The binder covers a surface made mostly of β-strands on a fibronectin type-III domain-containing protein from Blautia, where small hydrophobic side chains lie among charged ones. It is a nanobody, numbered sequentially along its chain, as is the target. All structures and binding changes here come from computational prediction, and none was measured.

Target sequence: MQFFADLWHDGPQAGVKYYYYVVACKNGTTYNWKPSDNKYDDDEYDVITSGCSTAATASVSNTTIGKTKITSGKSSKGKVNLKWQKVNGAAGYVVYRSTKKGSRYTKIAEITKGSTVKYTDKTAKKGKKNYYKVRAVKANEAGVDVFSAYSAAKAVKVK

Starting nanobody: QVKLEESGGGLVQAGGSLRLSCAASERLFDARAMAWFRQAPGAEREFVAVIGWISGATYYADSVKGRFTISRDNAKVTVYLQMNNLKREDTAVYFCAVSNTPRDPRYSEFYQYWGQGTQVTVSS

Computed backbone of the complex, before any changes:
Amino acid sequence: MQFFADLWHDGPQAGVKYYYYVVACKNGTTYNWKPSDNKYDDDEYDVITSGCSTAATASVSNTTIGKTKITSGKSSKGKVNLKWQKVNGAAGYVVYRSTKKGSRYTKIAEITKGSTVKYTDKTAKKGKKNYYKVRAVKANEAGVDVFSAYSAAKAVKVK
Amino acid sequence: QVKLEESGGGLVQAGGSLRLSCAASERLFDARAMAWFRQAPGAEREFVAVIGWISGATYYADSVKGRFTISRDNAKVTVYLQMNNLKREDTAVYFCAVSNTPRDPRYSEFYQYWGQGTQVTVSS
């Protein structure tokens, strides 16, 4: 696929030489003109290399991972015991908590095994509803973590 | 703000080993990857290795595969680079970095937090 860029020049003055640089980038293809003096000149071409190739190589992987569901949230002695549904292909999970259902979630745990689907929160806010969410995590082929959507919030009143 | 602090650099003879550490000053929010880059004098910073912060999955530059191993300890908020069979061309300042985006980890512009670097010098 090729991209062509036209040279634009407004109102050249007689007897003045103009130099024009054209950089055309599309799908990693670059086309250049080398100016000489102040006039458009196609006797010689400079290649301004590969700026577009950096953008083309910066693509995001198509890797995705399904969200989980918190299946149990039970409180005793100021603690909350959570369990959630295992997600096939997960390398781990992240657990979040808020005292507001819809906002201000903070990360409280990083679970680095996909087979571990429980967590005990020892920092819950006693006497209040605490809301929990979990995301499943796996790597793409470049070693970068991809996160699922958040689970639905699970409310737990902390005793 | 997250502060990254590298340690473990130094002078080593060719064929030798070093282990670099990079500790973060606080828990990383939404970190997707931690990586090592290196920069030799007069060169551009180049990718060395990356690890998925939760997943532990790794990816290496071809020039270090089989010799370097990246690892992490989530509890200590620390990433490591074990460098074995060091060569003179491994001489560089080594930087750790954190990305919270799912962009290509080989490109330094996609990392939001950087350490100050630690010098590794490999003598013949």

At the start, CDR1 lies against target T106, K107, D145 and F147. CDR2 covers a patch around target V94 and V137 and hydrogen-bonds to E110, G143 and D145, while CDR3 touches target A142 and V144. Each step makes one or more swaps in the reference, the best design so far, and is compared with it.

## Step 1: R27F + D30S + I54F

Computed binding goes down sharply with R27F + D30S + I54F, and the swaps are dropped. In CDR1, R27 has no stable contact and D30 only grazes the target, whereas I54 in CDR2 nestles among target G92, V94, E110 and V137. A phenyl ring may be too large there, but the variant cannot be placed reliably and no swap is isolated.

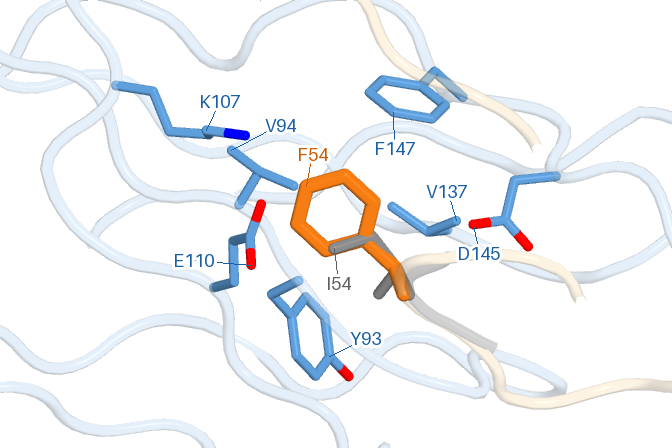
I54F laid onto the earlier pose near target V94, E110 and V137, with the old side chain gray, the new one orange and target residues blue. Throughout, dashed lines are the polar contacts of just the one model drawn; the text counts only contacts that most of the models share.

## Step 2: Q112A

Q112A leaves computed binding about the same. Neither side chain at this CDR3 position holds a contact with the target, and a new contact between binder R27 and target K107 brings no clear benefit. The starting design remains the reference.

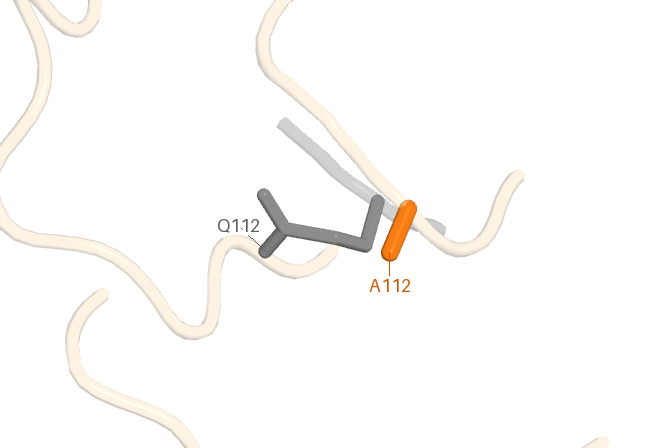
Q112A, with no target residue close enough to draw.

## Step 3: D30Y + A31I + Q112A

D30Y + A31I + Q112A is predicted to boost binding and becomes the reference. The pose shifts and CDR1 engages a target loop: binder Y30 rests against target E44, and binder L28, F29 and Y30 all reach target N38, the last two through backbone hydrogen bonds. Binder I31 makes only light contact, and R32 is no longer close to the like charge of target R135. Since Q112A alone is neutral, the CDR1 pair probably matters most, though their shares are unknown.

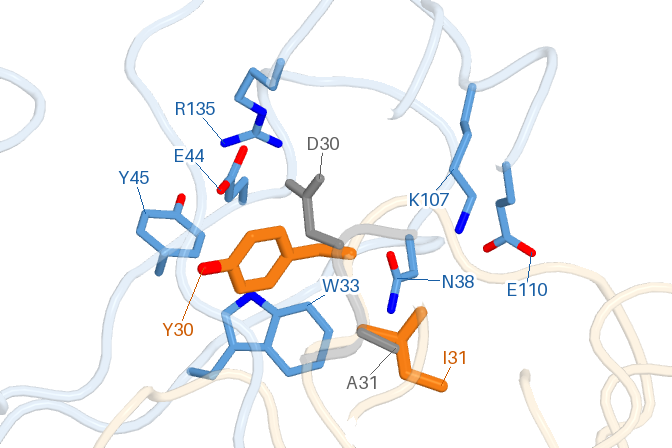
D30Y + A31I near target N38, E44 and K107, with the old binder laid onto the new pose.

## Step 4: S55L + A57L + P102N

S55L + A57L + P102N is expected to reduce affinity greatly and is discarded. In the reference, S55 in CDR2 sits against target A139 and hydrogen-bonds to D145 through both backbone and side chain. Binder A57 is peripheral, and the backbone of P102 in CDR3 bonds to target N140. Losing the serine hydroxyl is a plausible cause, but there is no dependable pose to check.

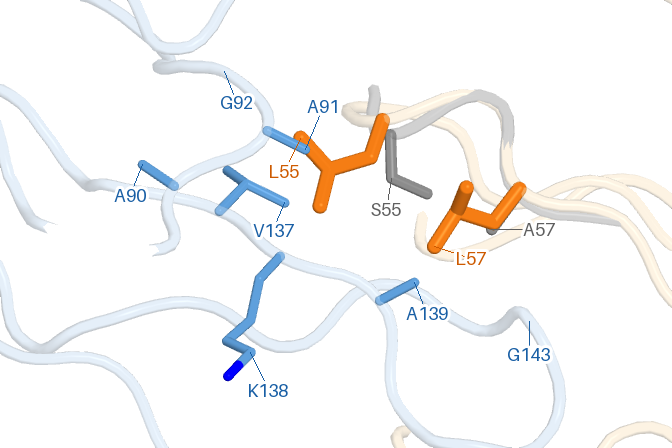
S55L + A57L laid onto the earlier pose near target V137, A139 and G143.

## Step 5: S55L + Y59S + Y113L

With S55L + Y59S + Y113L, computed binding falls steeply, so the reference stands. The variant has no convincing placement. Binder Y59 only brushes target A142 beforehand, but Y113 in CDR3 hydrogen-bonds to target N38, so its loss could add to any cost of S55L.

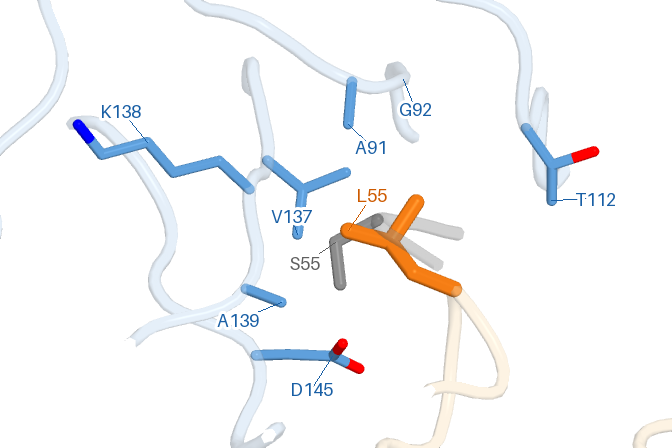
S55L near target V137, A139 and D145.

## Step 6: P105F

P105F is predicted to diminish binding and is not kept. The ring touches the same target residues as the CDR3 proline, A142 and V144. Elsewhere, binder Y30 loses target E44, binder P102 loses its bond to target N140, and binder R32 again approaches target R135. Proline's compact, rigid shape may help seat the loops.

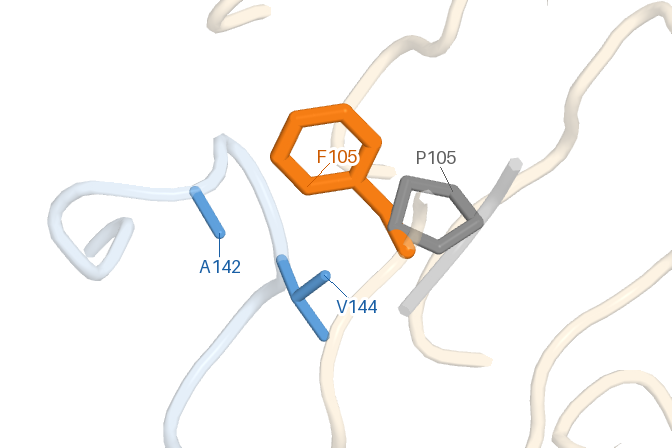
P105F beside target A142 and V144.

## Step 7: Y107R

Predicted affinity holds steady with Y107R, which is not carried forward. The CDR3 tyrosine hydrogen-bonds to target T57 and leans on A58, while arginine finds no lasting partner. Two CDR1 bonds to target N38 also disappear, so the contacts do not explain the unchanged result.

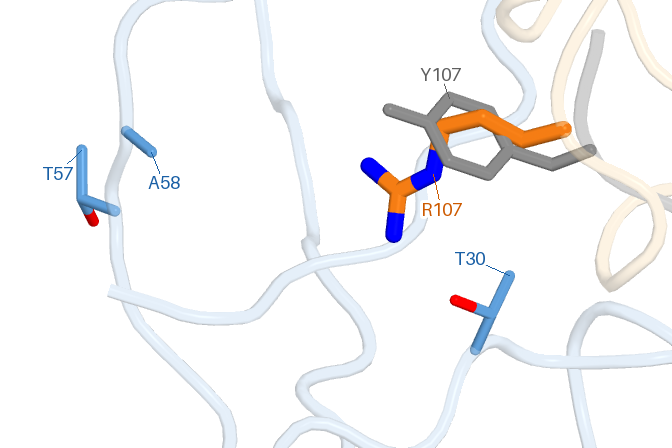
Y107R near target T30, T57 and A58.

## Step 8: G52D

G52D sends computed binding far down and is rejected. This CDR2 glycine forms a backbone-to-backbone hydrogen bond with target G143, and the variant has no reliable pose. Such a close approach probably leaves little room for a side chain, especially an acidic one near target D145.

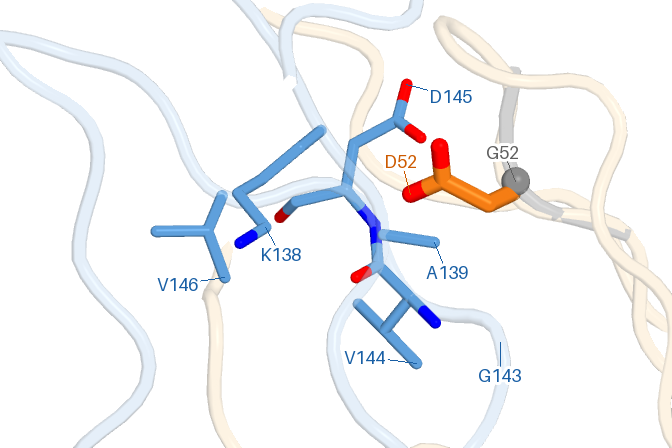
G52D laid onto the earlier pose near target G143, V144 and D145.

## Step 9: Y30R

Y30R makes little difference to computed binding, and the reference keeps its tyrosine. Arginine forms a salt bridge with target E44 and touches F147, but it lacks the backbone bond to target N38 and lies near the positive R135. These gains and costs may cancel.

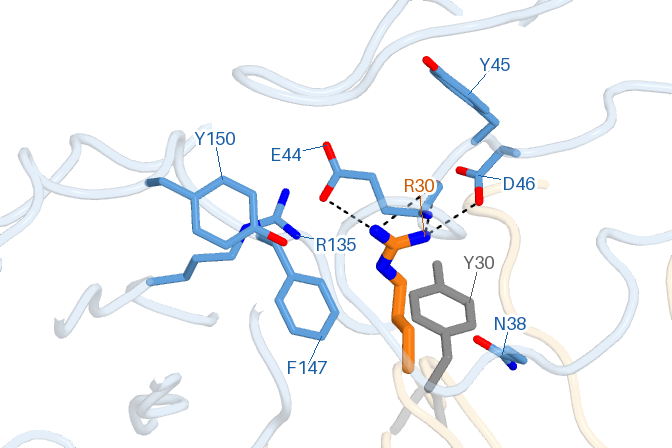
Y30R among target N38, E44, R135 and F147.

## Step 10: Y30F

Y30F is expected to enhance affinity and enters the reference. Without the hydroxyl, the ring leaves target E44 and settles against target W33, P35, N38 and D41, keeping its backbone bond to N38. Binder F29 gives up its packing against that asparagine. The tryptophan and proline surfaces seem to suit a purely hydrophobic ring.

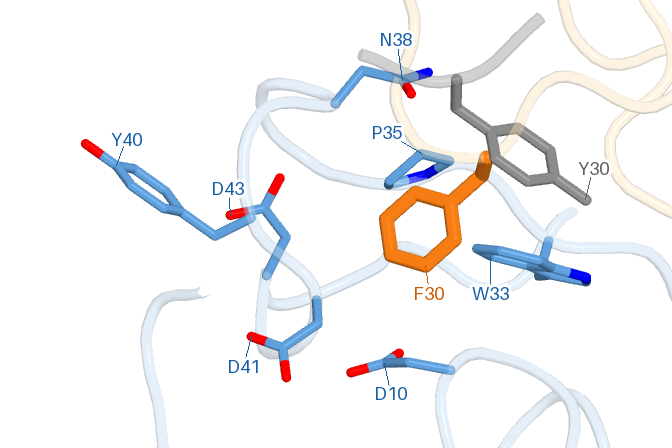
Y30F near target W33, P35, N38 and D41.

## Step 11: R32N

Computed binding goes up with R32N, giving a new reference. Asparagine in this CDR1 position preserves both hydrogen bonds to the backbone of target D145 and the contact with F147, losing only the packing on V144. No new contact explains the gain. A shorter, neutral side chain may make the same bonds with less flexibility to lose and no repulsion from target R135.

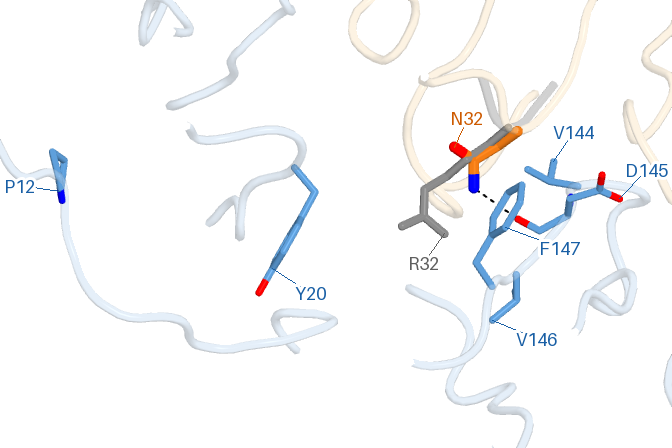
R32N beside target V144, D145 and F147.

## Step 12: S99N

S99N is predicted to diminish binding severely and is set aside. The CDR3 serine has no persistent target contact, and asparagine only skims target V144, yet the pose shifts and binder N32 comes against that valine. The contacts do not account for the drop; the small serine may support the loop's shape.

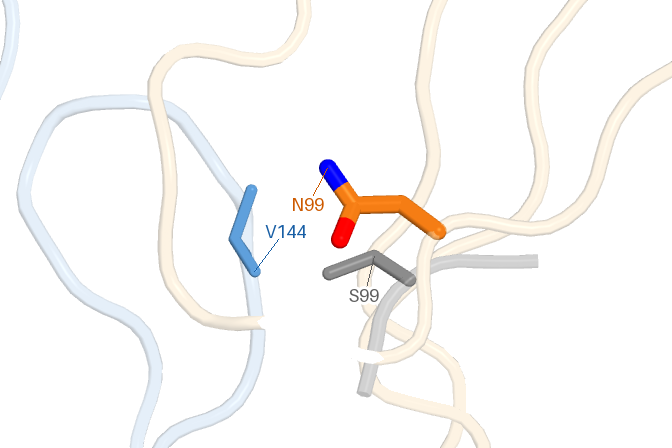
S99N near target V144.

## Step 13: N32Y

Expected affinity drops a long way with N32Y, so asparagine stays. Tyrosine lies against target V144 and F147 but loses both bonds to D145. As the pose moves, binder A33 parts from target V144 and binder P102 from target N140. The ring's bulk probably pries the paired backbones apart.

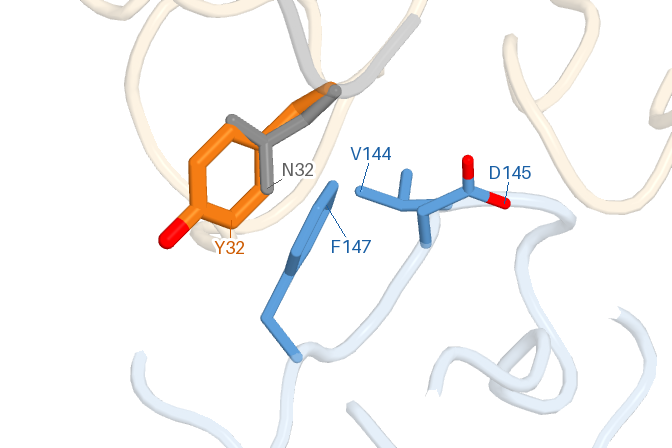
N32Y near target V144, D145 and F147, with the old binder laid onto the new pose.

## Step 14: F30S + S55Y + Y113F

F30S + S55Y + Y113F is expected to reduce affinity heavily and is not adopted. It removes the binder ring that now contacts target Y19, P35, N38, Y40, D41 and Y45. It also replaces the serine bonded to target D145 and deletes the hydroxyl bonded to the backbone of target P35. No trustworthy pose emerges, and any of the three could contribute.

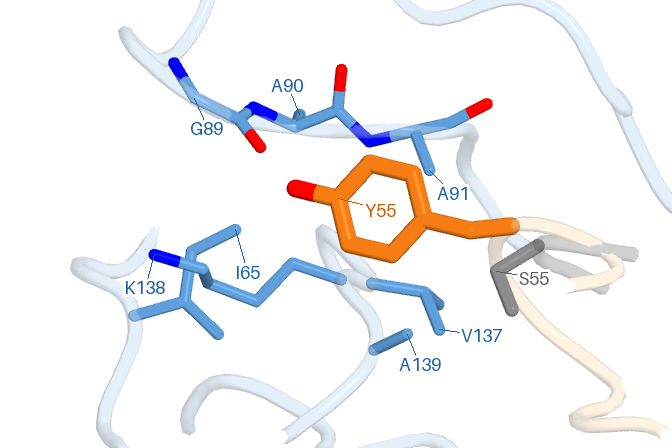
S55Y laid onto the earlier pose near target A91, V137 and A139.

## Step 15: S55F + S99E + Y107S

Computed binding plunges with S55F + S99E + Y107S, leaving the reference unchanged. The binder loses the S55 hydroxyl that bonds to target D145 and the Y107 ring that now rests on target A55, and it gains a charge at the sensitive position 99. Earlier steps cast more suspicion on positions 55 and 99, but the variant's placement is too uncertain to tell.

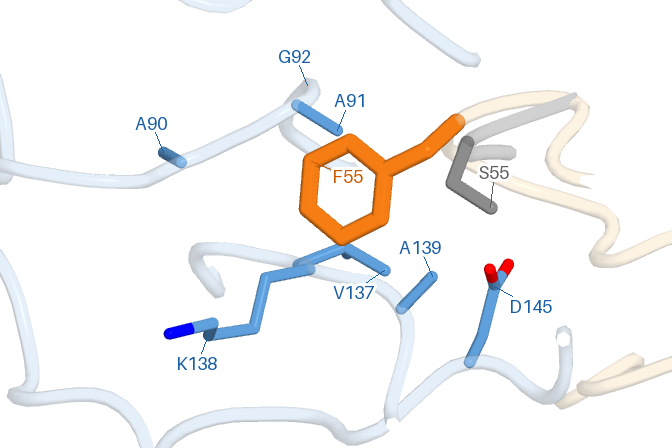
S55F laid onto the earlier pose near target V137, A139 and D145.

## Step 16: T101S

T101S has essentially no effect on predicted binding and is not retained. The CDR3 threonine grazes target D6 and V144, and serine grazes only V144, so the methyl group appears dispensable. An added hydrogen bond from binder Y113 to target N38 brings no evident advantage.

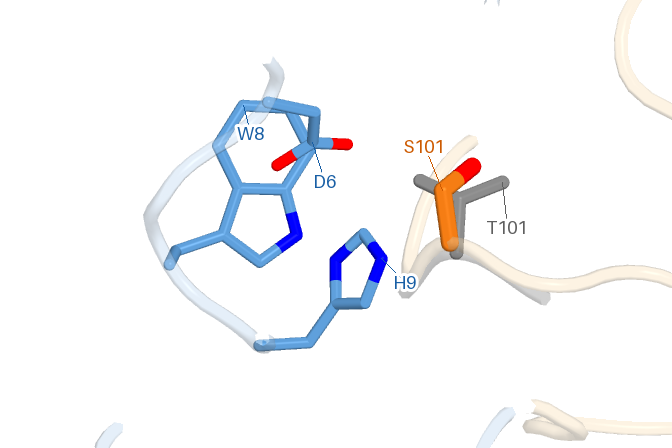
T101S near target D6, W8 and H9.

## The resulting design

The best design is the reference from step 11, which carries D30F + A31I + R32N + Q112A. Its computed binding is far above that of the start, and its interface is predicted with confidence.

Final nanobody: QVKLEESGGGLVQAGGSLRLSCAASERLFFINAMAWFRQAPGAEREFVAVIGWISGATYYADSVKGRFTISRDNAKVTVYLQMNNLKREDTAVYFCAVSNTPRDPRYSEFYAYWGQGTQVTVSS

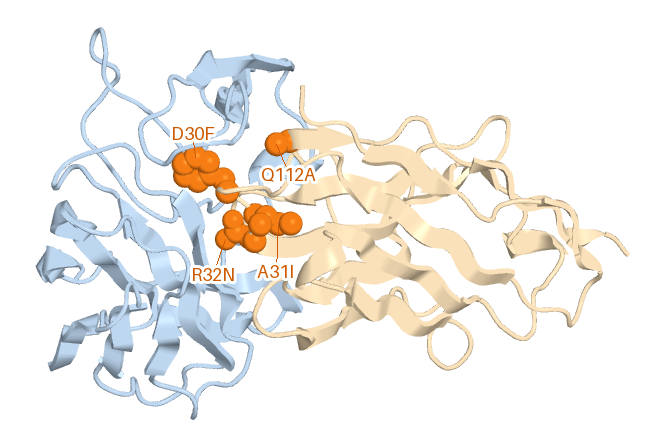
The whole final complex, with the target pale blue, the binder pale orange and side chains that differ from the start as orange spheres.

## What this target wants

The predictions favor a binder that lies close along target G143 to F147 while covering the loop around target N38. In CDR1, F29 and F30 supply aromatic packing and backbone bonds to that loop, and phenylalanine outperforms tyrosine and arginine at 30. Position 32 does best with asparagine, which keeps both bonds to target D145.

In CDR2, the favored design retains glycine at 52, W53 bonded to target E110, an aliphatic I54 on the hydrophobic patch and a small hydroxyl side chain at 55. The evidence for 54 and 55 comes only from combined swaps. In CDR3, the predictions favor serine at 99 and proline at 105, while 101, 107 and 112 tolerate the single swaps tried.

The main things to avoid are an aromatic ring at binder 32 or 105, an acidic side chain at 52, and added bulk at 99 or, probably, at 54 and 55.